The target was a transcriptional repressor from Sphingobacteriales bacterium UPWRP_1.

Target sequence: MLLKTFNLRLTECRKDVIGVFMEQHHAVSQPDLELLLNHYDRVTLYRTLTTFLNKGIIHKVLDDTGLTKYALCSGHCTEHHHADEHVHFKCVKCENTICIDTVSVPAITLPDGFTYLDASLLVRGICKICQTKYNHSPAI

Starting minibinder: SNFRFSLKEINERLIELDELVEETGDPILKRLRYQVYLIEQQLEKGSPEWRRRLDPVLEAFEEWKRRQ

All structures and binding effects described here were predicted, not measured.

## Candidate 1

N11E and I15Q replaced the binder's Asn11, which lay against target Asn54, and Ile15, which packed against target Leu8 and Thr51. The predicted consequence for complex formation was a large loss, and the starting design remained the running best. No reliable binding arrangement emerged. Polar glutamine may have suited Leu8 poorly, although the mutations were not separated.

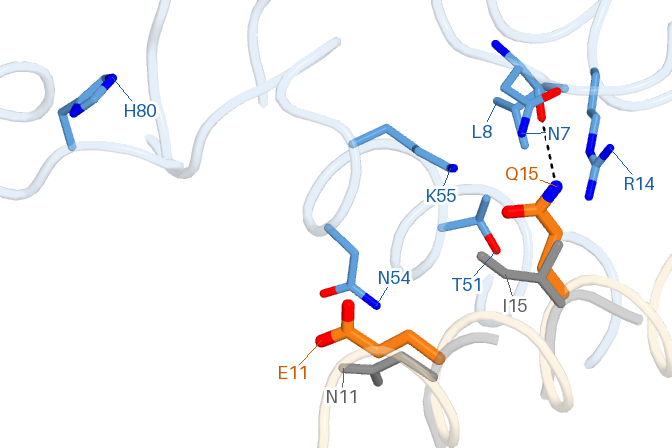
I15Q and N11E near target Leu8, Thr51 and Asn54, with old side chains gray, new ones orange and target residues blue. Only one of the repeated predictions is pictured each time, with dashes for its possible hydrogen bonds; the description keeps to bonds found in a majority of the models.

## Candidate 2

Q41H and K45R changed Gln41, which grazed target Tyr46, and the loop residue Lys45, which rested on target Thr50. Our calculations indicated that the pair strongly disfavored complex formation, and it was dropped. The binder could not be placed with confidence, a result these modest contacts did not explain.

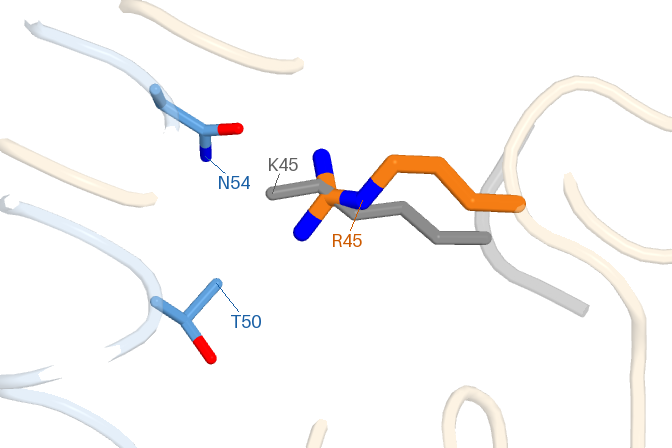
K45R beside target Thr50 and Asn54.

## Candidate 3

D18R and E23Y removed two acids from helix 1: Asp18, salt-bridged to target Arg47, and Glu23, salt-bridged to target Arg9. With both in place, predicted binding was far weaker than for the running best. No dependable complex was modelled. Arginine facing Arg47 probably turned attraction into repulsion, and tyrosine offered Arg9 no charge.

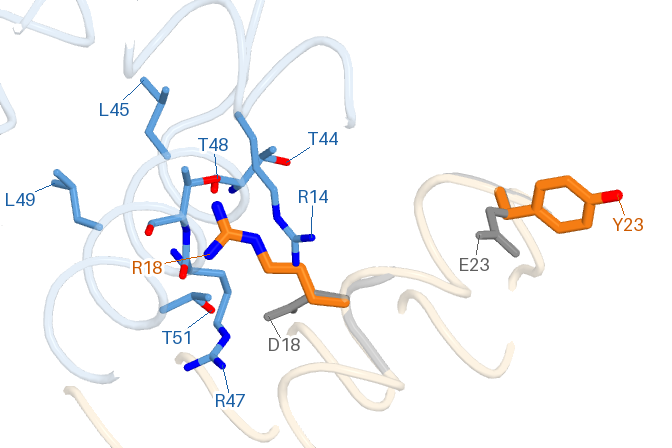
D18R and E23Y with target Arg14, Thr44 and Arg47.

## Candidate 4

N11E returned, this time with L14N. In the binder, Asn11 packed against target Asn54, while Leu14 just reached target Arg47. The pair likely made a tighter binder, which became the running best. Glu11 only brushed target Asn54 and Lys55, and Asn14 only brushed Arg47, so the contacts did not explain the gain. The tolerance of Glu11 here cast suspicion on I15Q in candidate 1.

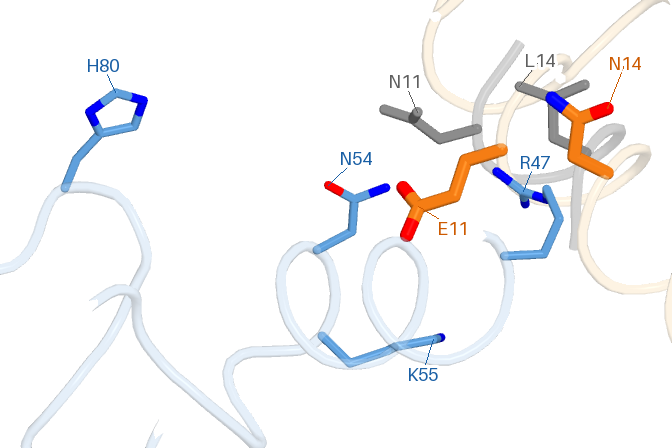
N11E and L14N near target Arg47, Asn54 and Lys55.

## Candidate 5

E12A changed a helix 1 residue without a steady target contact. E40D shortened Glu40 in helix 2, which packed on target Tyr46 and paired with target Arg47. Predicted binding improved, and both mutations were carried forward.

Ala12 made no lasting contact either. Asp40 gave up the salt bridge but hydrogen-bonded to Tyr46 while still packing on it. Arg47 now formed hydrogen bonds with the binder's Asn14, though it also sat near the like-charged Arg33 of the binder. The new hydrogen bonds may have outweighed these costs.

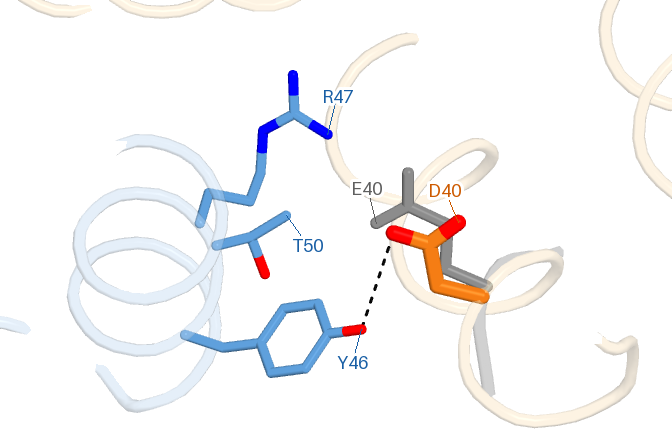
E40D with target Tyr46, Arg47 and Thr50.

## Candidate 6

E19P and Y37M replaced Glu19, salt-bridged to target Arg9 and Arg14, and Tyr37, which lay across target Val43 and Tyr46. The computed effect on complex formation was a large loss, and neither was kept. The model found no convincing arrangement. Proline removed a charge and probably distorted helix 1, while methionine lacked tyrosine's flat packing surface.

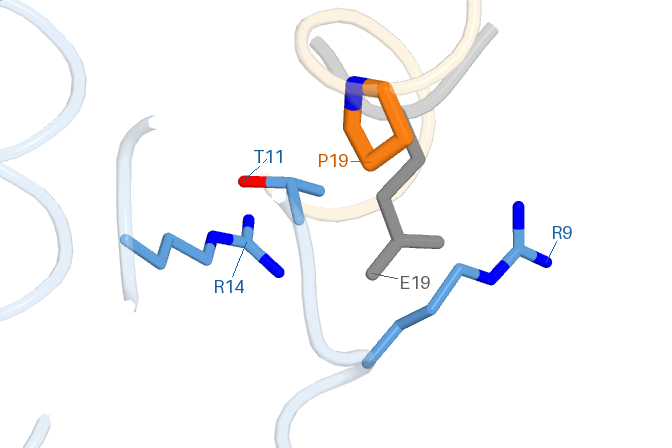
E19P near target Arg9, Thr11 and Arg14.

## Candidate 7

I15V, D18E, E19Q and R33Y came together. Ile15 packed on target Leu8 and Thr51, Asp18 and Glu19 paired with target arginines, and Arg33 touched target Val43, Thr44 and Arg47. Our calculations indicated that the set strongly disfavored binding, leaving the running best unchanged. The binder's placement was uncertain. Reduced nonpolar bulk at 15 and the lost charge at 19 were plausible causes, but neither was isolated.

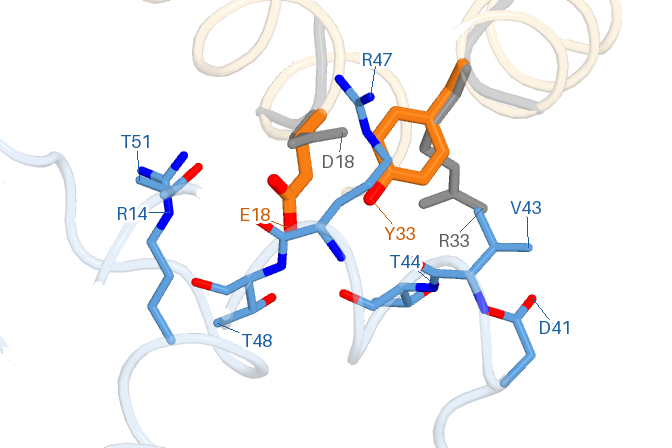
R33Y and D18E with target Val43, Thr44 and Arg47.

## Candidate 8

The mutations were K8E, N14E, E23D and R33Q. The binder's Lys8 had no steady contact, Asn14 hydrogen-bonded to target Arg47, and Glu23 now barely reached target Arg9. Arg33 hydrogen-bonded to target Thr44 and packed on Val43 and Arg47, despite sharing the latter's charge. With all four in place, predicted binding was stronger, giving a new running best.

Glu14 formed a salt bridge with Arg47, and Asp23 formed one with Arg9, which lost its bridge to the binder's Glu19. Gln33 lost the hydrogen bond but kept the packing without the repulsion. Glu8 stayed out of contact. Better charge matching to the target's arginines probably helped, though no single mutation could be credited.

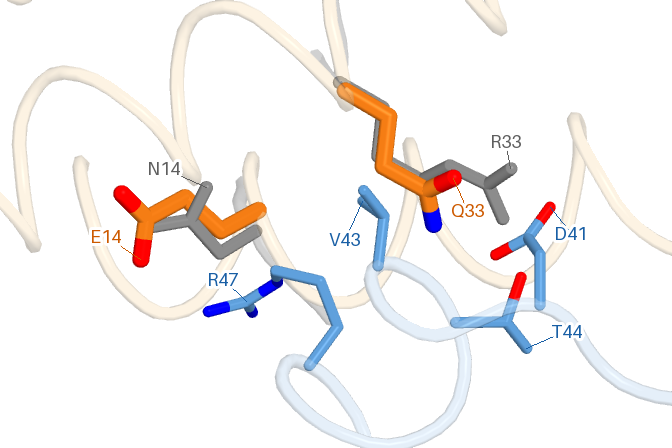
R33Q and N14E with target Val43, Thr44 and Arg47.

## Candidate 9

I15E and E22L altered Ile15, the partner of target Leu8 and Thr51, and Glu22, which hydrogen-bonded to target Thr11 and the backbone of target Glu12 and Cys13. The pair likely made a looser binder and was set aside. Glu15 gained a salt bridge with target Lys55 but lost the packing, while Leu22 made only glancing contacts. The added bridge apparently could not repay the lost packing and hydrogen bonds.

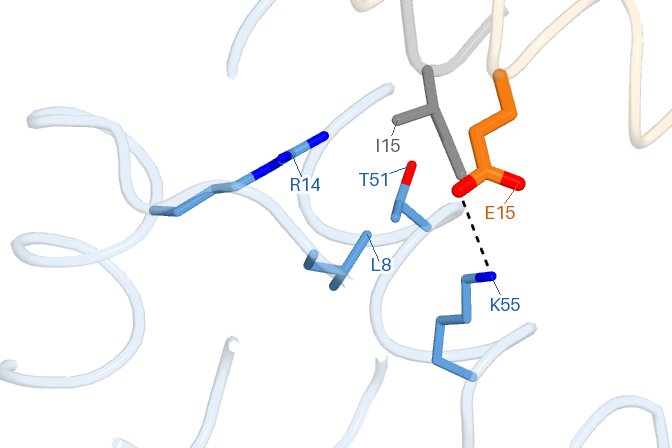
I15E with target Leu8, Thr51 and Lys55.

## Candidate 10

I15L and D23P changed Ile15, seated on target Leu8 and Thr51, and Asp23, paired with target Arg9. Predicted binding deteriorated, so the running best stood. Leu15 held Leu8 but not Thr51, Pro23 had no steady contact, and the binder's Glu22 lost its hydrogen bonds to target Thr11 and Cys13. These losses seemingly outweighed new contacts from the binder's Lys30 to target Asp41 and Thr44.

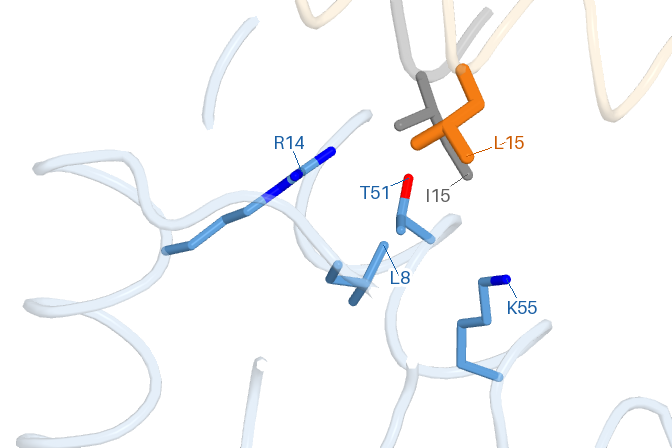
I15L near target Leu8, Arg14 and Thr51.

## Candidate 11

E22L was paired with Q33K. Glu22 hydrogen-bonded to the target's Thr11 to Cys13 stretch, and Gln33 packed on target Val43 and Arg47. The predicted result was a large loss in complex formation, and the pair was discarded. No trustworthy complex emerged. Leucine's side chain could not make those hydrogen bonds, and lysine probably restored repulsion near Arg47.

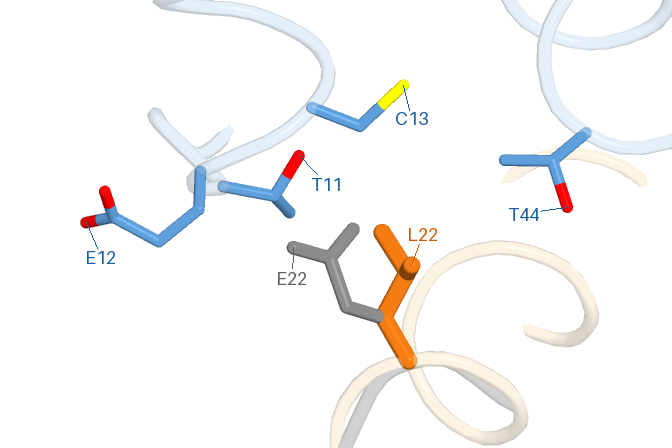
E22L with target Thr11, Glu12 and Cys13.

## Candidate 12

This candidate combined E19L, D23W, Q33K and Y34R. Glu19 and Asp23 paired with target Arg14 and Arg9, respectively, while Gln33 and Tyr34 both packed on target Val43. Our calculations indicated that the combination heavily disfavored complex formation, and it was not retained. The binder found no well-defined position. Removing two acids and adding two bases probably clashed with this arginine-rich surface.

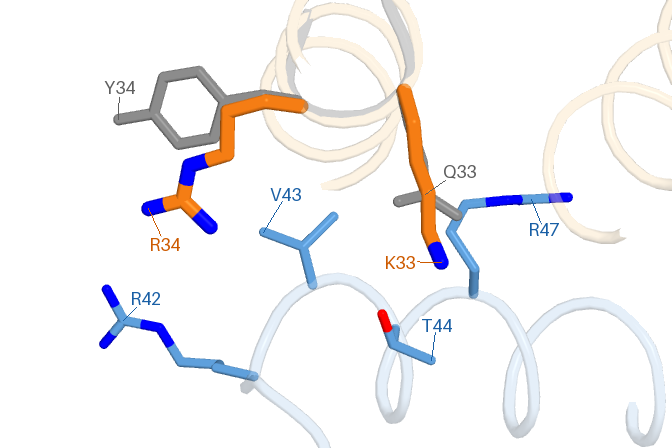
Y34R and Q33K near target Arg42, Val43 and Arg47.

## Candidate 13

E11D, E14K, D18E and V36Y were made together. The binder's Glu11 now hydrogen-bonded to target His80, close to the like-charged Glu79. Glu14 and Asp18 both paired with target Arg47, which the binder's Val36 grazed. With these mutations, predicted binding was much weaker than for the running best, which was kept. No secure arrangement was found. Charge reversal beside Arg47 was a likely contributor, and tyrosine may have crowded the same spot.

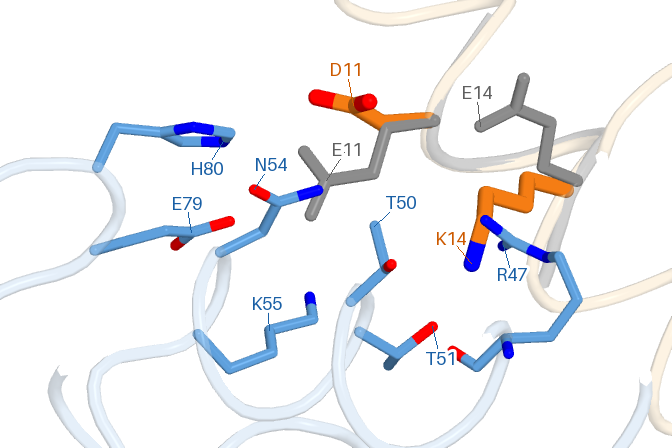
E11D and E14K with target Arg47, Glu79 and His80.

## Candidate 14

D18Q, D23E, Y34F and Y37G touched both helices. Asp18 and Asp23 paired with target Arg47 and Arg9. Both tyrosines packed on target Val43, and Tyr37 also contacted target Tyr46 and hydrogen-bonded to Arg42. The set likely made a far looser binder and was dropped. The modelled complex was unreliable. Neutralizing Asp18 and trading an aromatic ring for helix-weakening glycine seemed the most disruptive changes.

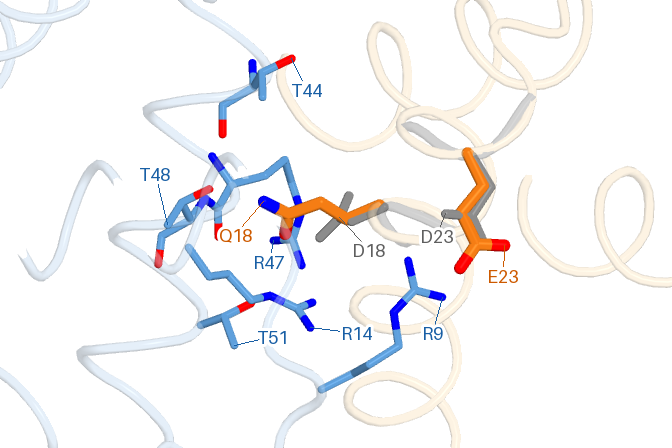
D18Q and D23E with target Arg9, Arg14 and Arg47.

## Candidate 15

I15M, E19Q, E22R and Q41V replaced Ile15 (on target Leu8 and Thr51), Glu19 (paired with target Arg14), Glu22 (bonded to target Thr11 through Cys13) and Gln41 (grazing target Tyr46). Predicted binding deteriorated sharply, and none was carried forward. No credible placement resulted. Losing two acids and adding an arginine near target Arg9 and Arg14 probably contributed.

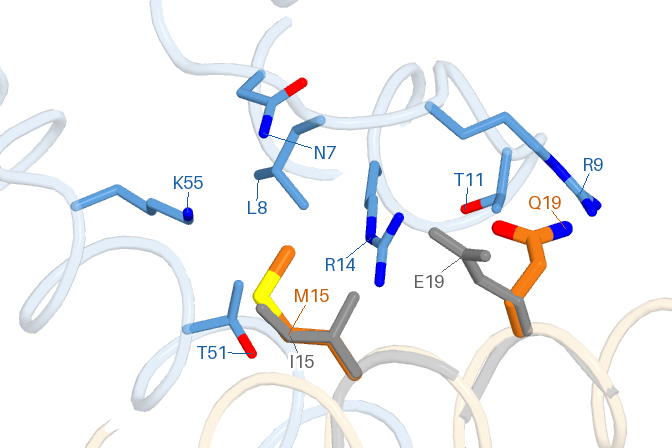
I15M and E19Q near target Leu8, Arg9 and Arg14.

## Candidate 16

D23E lengthened the acid paired with target Arg9, and K45Q neutralized a loop lysine that skimmed target Thr50 and Asn54. The predicted difference in complex formation was negligible, and the running best stayed. Glu23 kept the salt bridge, Gln45 remained peripheral, and the binder's Glu19 regained its bridge to Arg9. Either acid appeared to serve at position 23.

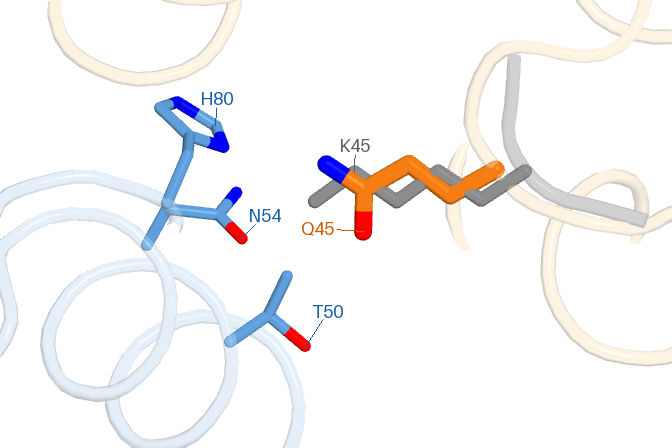
K45Q with target Thr50, Asn54 and His80.

## Candidate 17

E11G and Y34F changed Glu11, hydrogen-bonded to target His80, and Tyr34, packed on target Val43. Our calculations indicated that the pair strongly disfavored complex formation, so it was not adopted. Phe34 still packed on Val43, but Gly11 only grazed target Asn54, and the binder's Glu22 lost its bonds to the target backbone. Glycine may have cost both the His80 bond and helix stability, although an effect of Y34F could not be excluded.

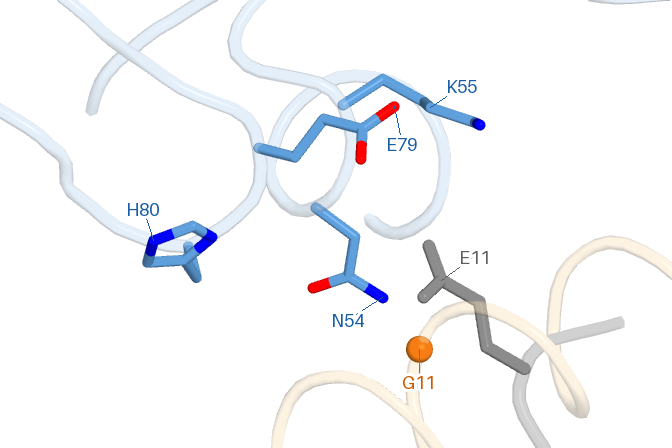
E11G near target Asn54, Glu79 and His80.

## The overall best design

Candidate 8 was the overall best, carrying K8E, N11E, E12A, L14E, E23D, R33Q and E40D. It had a confidently modelled interface and was predicted to bind far better than the starting design.

Final sequence: SNFRFSLEEIEAREIELDELVEDTGDPILKRLQYQVYLIDQQLEKGSPEWRRRLDPVLEAFEEWKRRQ

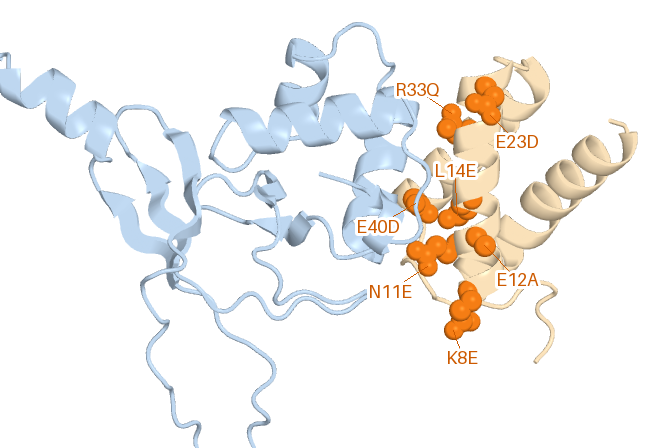
The whole final complex, with the target pale blue, the binder pale orange and side chains that differ from the start as orange spheres.

## What the predictions favored

On binder helix 1, the predictions favored acids facing the target's arginines: Glu14 and Asp18 for Arg47, Glu19 for Arg14, and aspartate or glutamate at 23 for Arg9. They also favored Ile15 against target Leu8 and Thr51, Glu22 bonding to target Thr11 and the adjoining backbone, and Glu11 reaching target His80.

On helix 2, they favored neutral Gln33 beside target Arg47, tyrosines at 34 and 37 over target Val43, and Tyr37 and Asp40 against target Tyr46.

The changes to avoid were added positive charge near the target's arginines, loss of the interface acids, replacement of Ile15 or Tyr37, and proline or glycine in the contacting helices. Because every candidate combined mutations, these preferences for individual positions remained inferences.